Mutations in a nanobody against an IrrE N-terminal-like domain-containing protein

The target is an IrrE N-terminal-like domain-containing protein from Bacillales, possibly a single domain of it.

Target sequence: MEWINDVIEKYIKKYKTNCPFELAKLLNIHVIFYDLPDEVDGMYYYTKRNKFIFINNKLSEFKQRFVCGHEIGHAELHTKISTPFLRSSTWFSVDRIEVEANYFATHLLLYNQEFENYETKIDILRENGIPYEMERFL

Starting nanobody, numbered sequentially along the chain: EVQLQESGGGLVQAGGSLRLSCAASGSISSIIITGWYRQAPGKQREVVAVIIGEEFILYVDSVKGRFTISRDNAKNTVYLQMNSLKPEDTAVYYCNVLALNGGFIQEWGKGTLVTVSS

Backbone model:
């Protein structure tokens, strides 16, 4: 997964932000909040050279932030693969493209965090709005 | 701009079928999401089914296997085929589109009433 860290560093250096919503805008990705079925947290959709991220309105702001980072992972690492994203099962997924998107979101949100002020990995995740299932990527 | 008009609602006995139609005026090719929503008396509007793009179809669990959303691009029309109807499906059904045209435009239909009697 080290190559994903290089991608994240490139974007942070160029755009000076680790906020997924700001980064999506700077990458010309359309972020759309929409009422989706309860089991659907978000989706990356690519069509006619346009990149769309759909985020379920029902999610908390922290969860929306992580989902946005996850879908940017698909948009930038798996550009031409439109992926309907069925929730909670994706948090535990071992499928490669979902693992890469989860890794991307986790390390984007944690970029330049000073970890010496945290007692556990779970504390780091909680303070930064990252699901505890992402501990496997730290 | 897109304007939406629903039709096909009515009174039907439980176990019956209805087909709702949503005719879109304007360019349907700019539409990113089409969907059907419903609102029962005293309840919040809920999603029933959506089509994202041309190929991704999502349903709320309560209608899976009974309802089918589809789109006819030649007629600029979105359909909801409702089979095995239950009294709890009674609601006003709304068509919704999300389109990209310089910005995002969301348009709602006026709604069509579906009443399912026991």
């Amino acid at each position: 997964m080290e190559w994903i860290n290089d991608v994240i560093e490139k974007y942070i250096k160029k755009y000076k932000t680790n906020c997924p919503f700001e980064l999506a805008k700077l990458l010309n990705i359309h972020v759309i909040f929409y009422d989706l079925p309860d089991e659907v947290d978000g989706m990356y959709y690519y069509t006619k050279r346009n990149k769309f991220i759909f985020i379920n309105n029902k999610l908390s702001e922290f969860k929306q932030r992580f989902v946005c980072g996850h879908e940017i992972g698909h948009a930038e690492l798996h550009t031409k693969i439109s992926t309907p994203f069925l929730r909670s099962s994706t948090w535990f997924s071992v499928d490669r493209i979902e693992v890469e998107a989860n890794y991307f979101a986790t390390h984007l949100l944690l970029y330049n965090q000073e970890f010496e002020n945290y007692e556990t990995k779970i504390d780091i995740l909680r303070e930064n709005g990252i699901p505890y299932e992402m501990e496997r990527f730290l | 701009e897109v304007q939406l008009q629903e039709s096909g609602g009515g009174l039907v006995q439980a176990g019956g079928s209805l087909r709702l139609s949503c005719a879109a005026s304007g360019s349907i090719s700019s539409i990113i999401i089409t969907g059907w929503y419903r609102q029962a008396p005293g309840k919040q509007r809920e999603v029933v089914a959506v089509i994202i793009g041309e190929e991704f179809i999502l349903y709320v669990d309560s209608v899976k296997g009974r309802f089918t959303i589809s789109r006819d691009n030649a007629k600029n029309t979105v359909y909801l085929q409702m089979n095995s109807l239950k009294p709890e499906d009674t609601a006003v059904y709304y068509c919704n589109v999300l389109a990209l045209n310089g910005g995002f435009i969301q348009e709602w239909g006026k709604g069509t009433l579906v009443t399912v009697s026991s």

All structures and effects on binding reported here come from computation, not experiment.

1. Phe56Gln replaces a CDR2 ring that lies against target Met43, Tyr45, Ser82 and Pro84. The mutation appears neutral for predicted binding, and the starting sequence remains the working design. Glutamine keeps Met43 and trades the other partners for target Phe85, suggesting that this site does not require an aromatic ring.

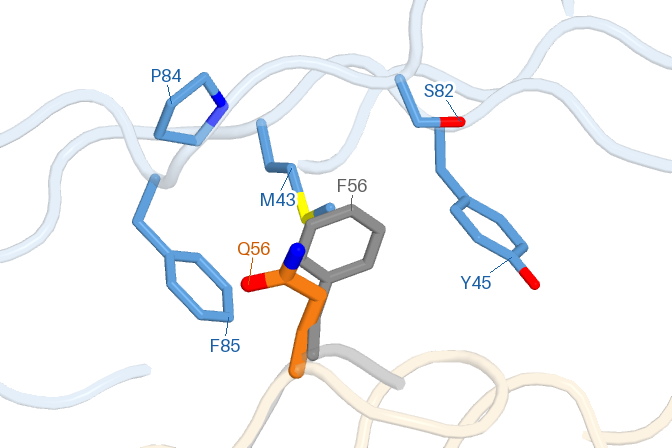
Phe56Gln near target Met43, Tyr45, Ser82, Pro84 and Phe85, with the old side chain gray, the new one orange and target residues blue. In every panel, a dashed line is a polar contact in that particular model; only those that persist from model to model count as bonds in the text.

2. Ile52Leu+Leu100Gln changes CDR2 Ile52, which contacts target Met43, Tyr45 and Phe54, and CDR3 Leu100, which contacts target Phe52. Introducing the pair keeps predicted affinity about level, and neither is retained. Leu52 meets target Leu36 and Met43, while Gln100 only grazes target Asn50. The new Leu36 contact may offset the lost aromatic contacts.

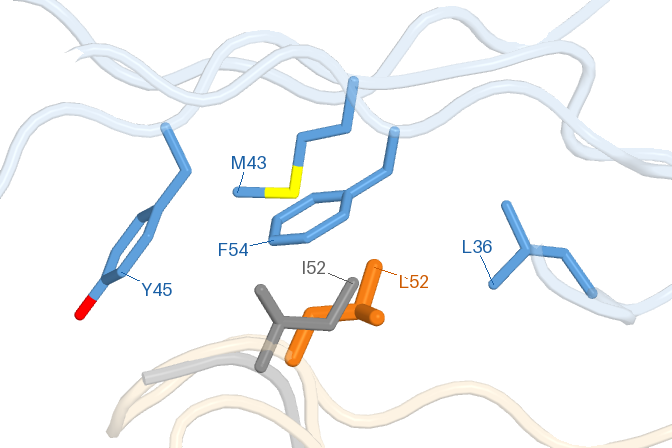
Ile52Leu with target Leu36, Met43, Tyr45 and Phe54.

3. Phe104Trp enlarges a CDR3 ring resting on target His30, Ile32 and Phe52. This leaves the modelled hold on the target much as it was, so Phe104 stays. Tryptophan reaches the same residues, and its extra surface apparently adds little.

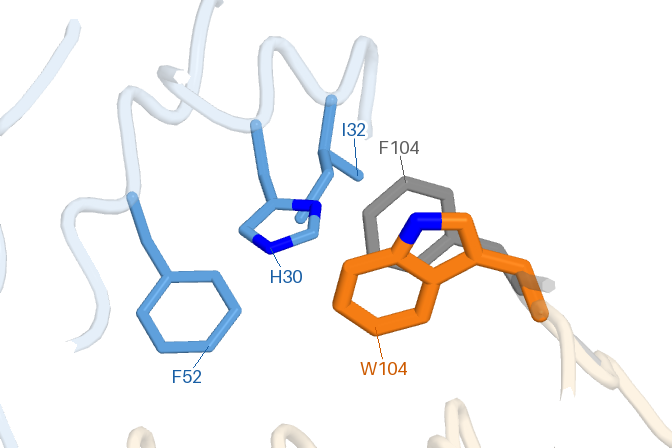
Phe104Trp with target His30, Ile32 and Phe52.

4. Leu100Tyr+Gly103Arg alters CDR3 at Leu100, beside target Phe52, and at Gly103, which has no stable target contact. If the binder takes on both, its engagement is predicted to be enhanced, and this variant becomes the working design. Tyr100 keeps Phe52, reaches target Asn50 and His30, and hydrogen-bonds to His30; Arg103 finds no lasting partner. A ring with a polar tip plausibly suits this mixed aromatic and polar patch, although neither mutation is tested alone.

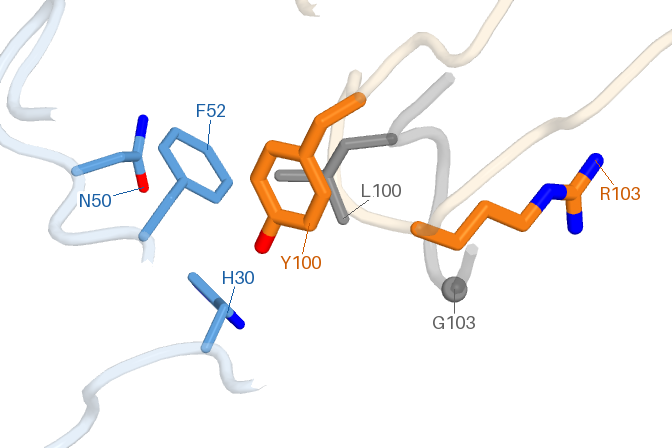
Leu100Tyr+Gly103Arg with target His30, Asn50 and Phe52.

5. Gly53Tyr adds a ring where the CDR2 glycine only brushes target Tyr45. Predicted affinity moves sharply downward, and the mutation is dropped. Tyr53 does contact Tyr45, but binder Tyr100 loses its hydrogen bond to target His30. There is probably too little room here, so that the added bulk shifts the binder.

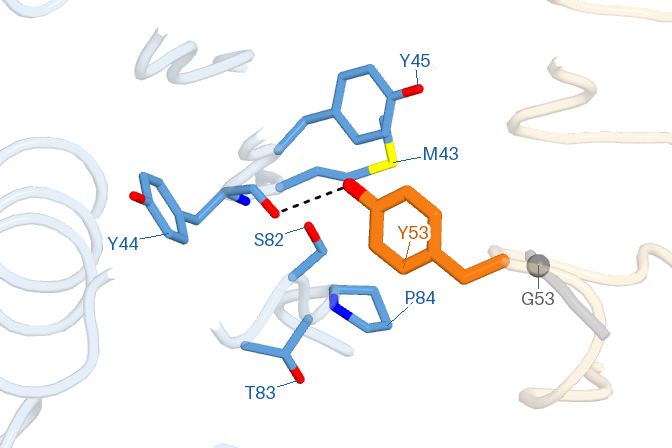
Gly53Tyr, with the old binder laid onto the new pose, near target Met43, Tyr44, Tyr45, Ser82, Thr83 and Pro84.

6. Phe104Gln puts a polar side chain in place of the ring covering target His30, Ile32 and Phe52. It leaves computed affinity essentially as is and is not kept. Gln104 retains only Ile32. Among other shifts, binder Tyr37 gains a hydrogen bond to target Tyr34, which may compensate.

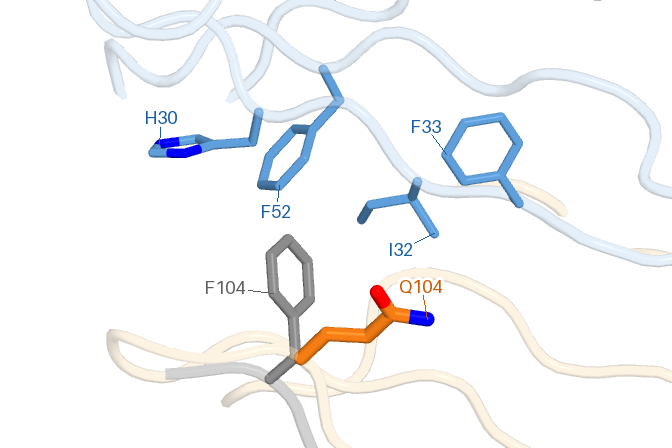
Phe104Gln with target His30, Ile32, Phe33 and Phe52.

7. Phe104Ala cuts the same ring back to a methyl group. The mutation appears neutral in the prediction, and the working design stands. Ala104 touches only target Ile32, while binder Leu98 gains target Ile32 and Phe54. Since large, polar and small replacements all fare alike, the ring seems less important than its contacts imply.

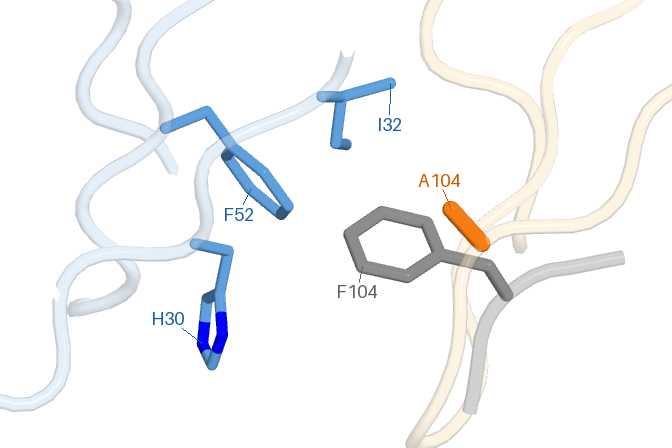
Phe104Ala with target His30, Ile32 and Phe52.

8. Ile32Phe changes the binder's CDR1 isoleucine, nestled among target Tyr45, Phe52 and Phe54. Introducing it greatly lowers predicted affinity, and it is discarded. Phe32 contacts target Thr47 and Phe52 instead, and binder Tyr100 comes away from both His30 and Phe52. The aromatic cluster apparently fits a compact branched side chain, whereas a rigid ring disturbs the neighboring CDR3.

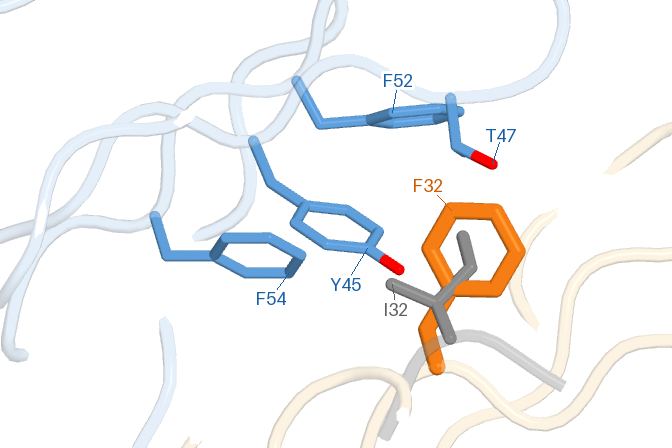
Ile32Phe with target Tyr45, Thr47, Phe52 and Phe54.

9. Ala99Lys places a charge at a CDR3 position with no stable target contact. It leaves the modelled hold tighter than that of the working design and is carried forward. Lys99 has no steady partner either. Binder Ile52, Leu98 and Phe104 gain target Phe54, Ile32 and Val31, respectively, while binder Ile32 loses target Tyr45. The effect may come through loop shape or overall charge; the contacts do not settle it.

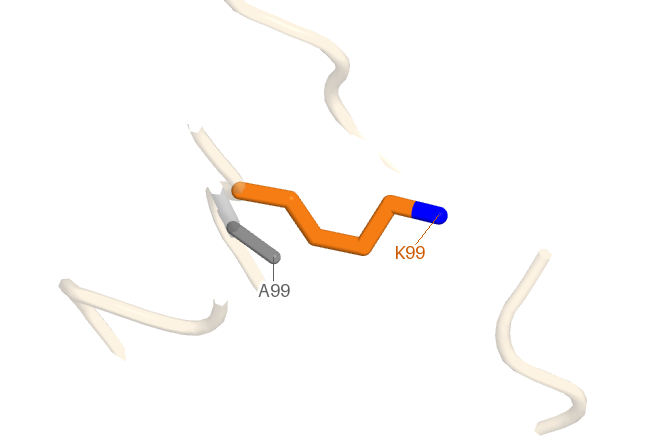
Ala99Lys, with no target residue close enough to be drawn.

10. Ile33Gln+Gly53Asn introduces amides at CDR1 Ile33, which lies against target Tyr34 and Phe54, and at Gly53, at the edge of target Tyr45. With both, engagement is predicted to be severely impaired, and the pair is rejected. The variant cannot be placed reliably on the target. Losing a hydrophobic contact, crowding position 53, or both could be responsible.

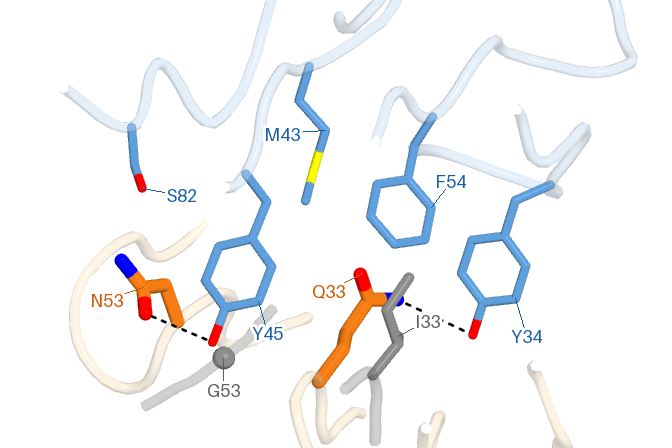
Ile33Gln+Gly53Asn with target Tyr34, Met43, Tyr45, Phe54 and Ser82.

11. Leu98Met swaps a branched CDR3 side chain touching target Ile32 and Tyr34 for a linear one. Computed affinity moves downward, so Leu98 stays. Met98 keeps only Tyr34, and binder Phe104 loses target Val31. Hydrophobicity alone seems insufficient, with leucine's shape likely bridging the two target residues better.

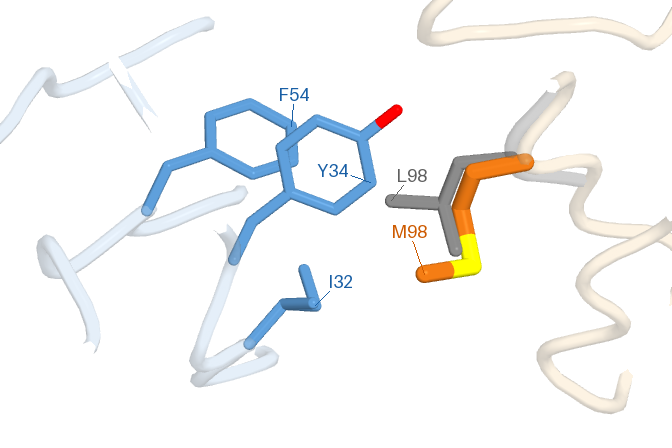
Leu98Met with target Ile32, Tyr34 and Phe54.

12. Gly53Trp puts the largest side chain where glycine skims target Tyr45. It strongly weakens predicted affinity and is not adopted. Trp53 contacts target Tyr45, Thr47, Phe52 and Phe54, but binder Ile32 loses Phe52 and binder Ile52 loses Tyr45. As with tyrosine, the ring seems to disrupt an existing fit, which its own contacts cannot repay.

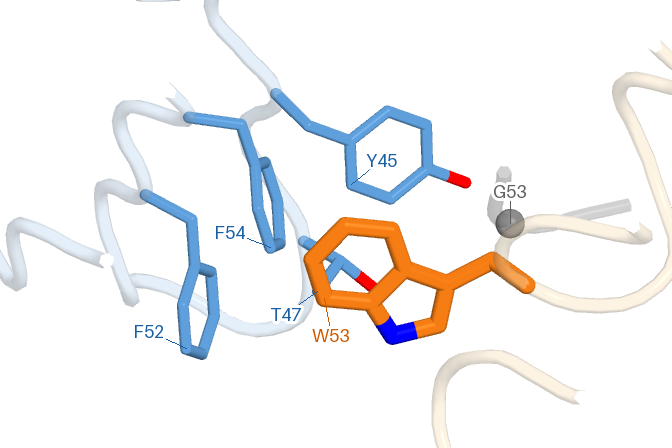
Gly53Trp with target Tyr45, Thr47, Phe52 and Phe54.

13. Asn96Asp+Val97Ile changes CDR3 Asn96, hydrogen-bonded to target Tyr34, and Val97, which hardly reaches that residue. The pair appears to compromise predicted binding and is set aside. Asp96 keeps the hydrogen bond, Ile97 has no stable contact, and binder Val47 and Phe104 lose target Leu36 and Val31, respectively. A charge at the interface or extra bulk at the loop base could be the cause, but the two are not separated.

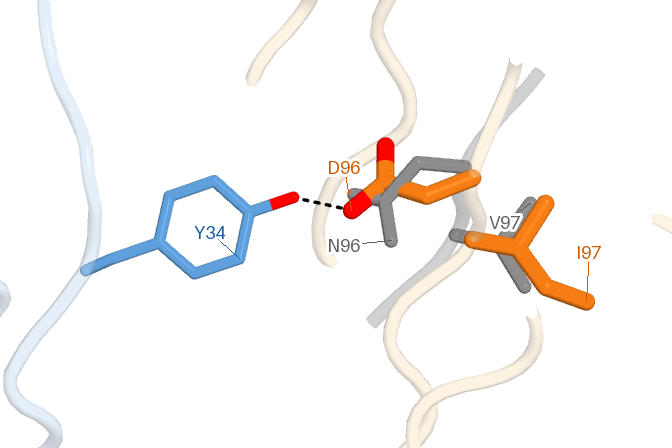
Asn96Asp+Val97Ile with target Tyr34.

14. Phe56Tyr adds a hydroxyl to the ring beside target Met43, Tyr45, Ser82 and Pro84. Introducing it keeps predicted affinity about the same, and Phe56 remains. Tyr56 hydrogen-bonds to Ser82 and exchanges Pro84 for Phe85. The bond may merely replace one to water, and the site again looks permissive.

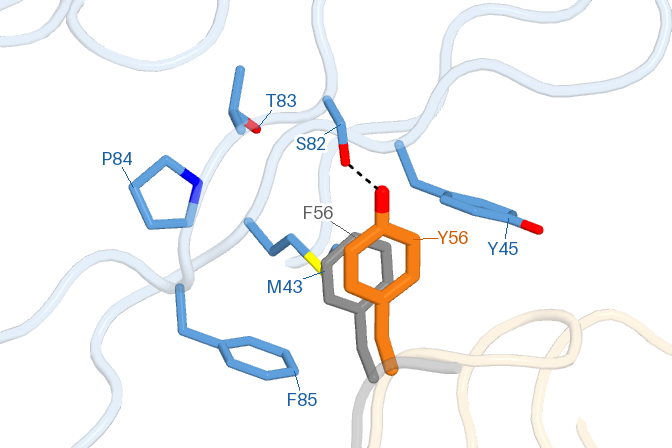
Phe56Tyr with target Met43, Tyr45, Ser82, Thr83, Pro84 and Phe85.

15. Leu58Lys replaces a CDR2 leucine that rests on the target loop at Pro37 and Val40. It leaves the modelled hold far looser and is discarded. No dependable binding arrangement emerges. Although target Glu39 is nearby, a long charged side chain is probably hard to accommodate against these nonpolar residues.

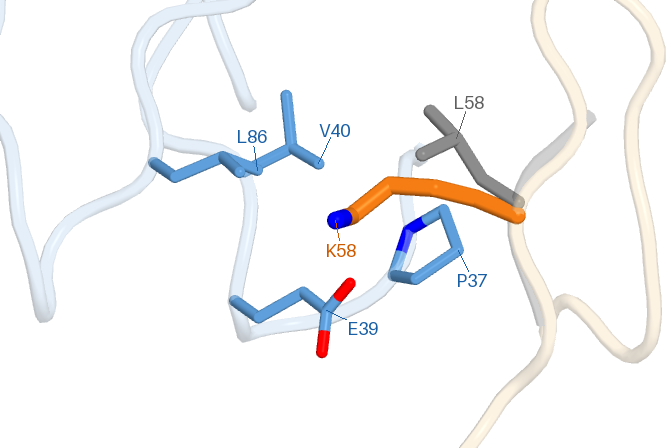
Leu58Lys, laid onto the earlier design's pose, near target Pro37, Glu39, Val40 and Leu86.

16. Leu58Ala shortens the same leucine at target Pro37 and Val40. With this mutation, engagement is predicted to be enhanced, and the variant becomes the working design. Ala58 contacts Pro37 and Glu39, and binder Val50 gains target Leu36 and Pro37. Target Tyr45 now meets binder Ile32 instead of binder Ile52 and Phe56. A small nonpolar side chain likely lets the target loop settle closer than leucine or lysine allows.

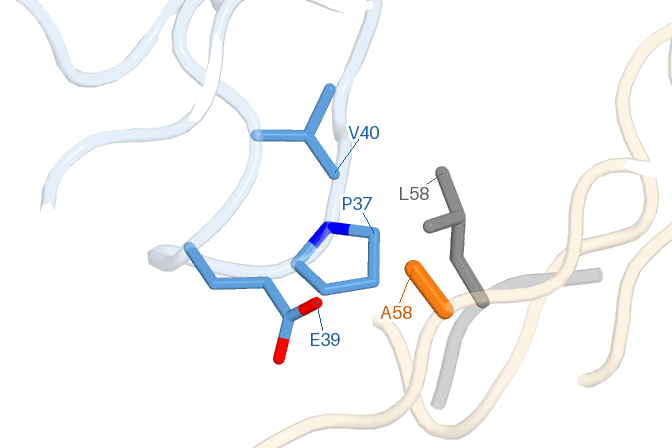
Leu58Ala with target Pro37, Glu39 and Val40.

The best design carries Leu58Ala+Ala99Lys+Leu100Tyr+Gly103Arg. It is predicted to bind far better than the start, with a confidently modelled interface.

Final sequence: EVQLQESGGGLVQAGGSLRLSCAASGSISSIIITGWYRQAPGKQREVVAVIIGEEFIAYVDSVKGRFTISRDNAKNTVYLQMNSLKPEDTAVYYCNVLKYNGRFIQEWGKGTLVTVSS

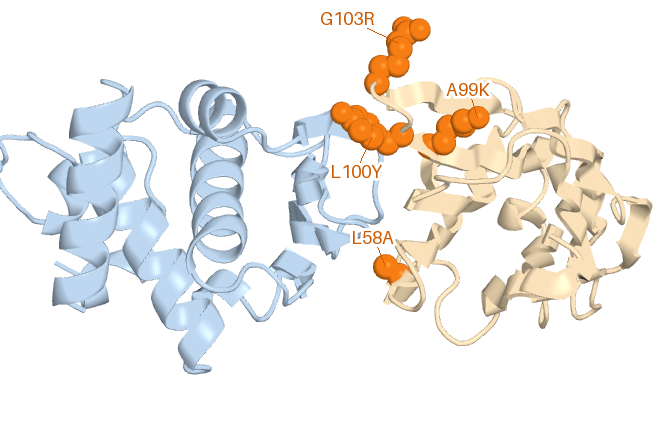
The final complex, with the target pale blue, the binder pale orange and side chains that differ from the start as orange spheres.

The predictions favor compact hydrophobic side chains against the target's aromatic-rich strands. Binder Ile32 sits among target Tyr45, Phe52 and Phe54, binder Ile33 against target Tyr34 and Phe54, and binder Leu98 across target Ile32 and Tyr34. They also favor leaving space, with glycine at binder position 53 and alanine at 58, where the target's Leu36–Pro37 loop approaches binder Val47 and Val50.

In CDR3, the favored design has Tyr100 hydrogen-bonded to target His30, introduced together with Arg103, and Lys99, which acts without steady contact. Binder Asn96 and Gln106 hydrogen-bond to target Tyr34, Tyr37 bonds to the target Asp35 backbone, and Lys64 and Asp61 form salt bridges with target Glu39 and Arg87, though none of these bonds is tested in isolation.

Binder positions 56 and 104 tolerate varied side chains without predicted gain. The predictions argue against rings at 32 or 53, lysine at 58, methionine at 98, and the pairs Ile33Gln+Gly53Asn and Asn96Asp+Val97Ile. On this surface, preserving the existing fit appears to matter more than adding bulk.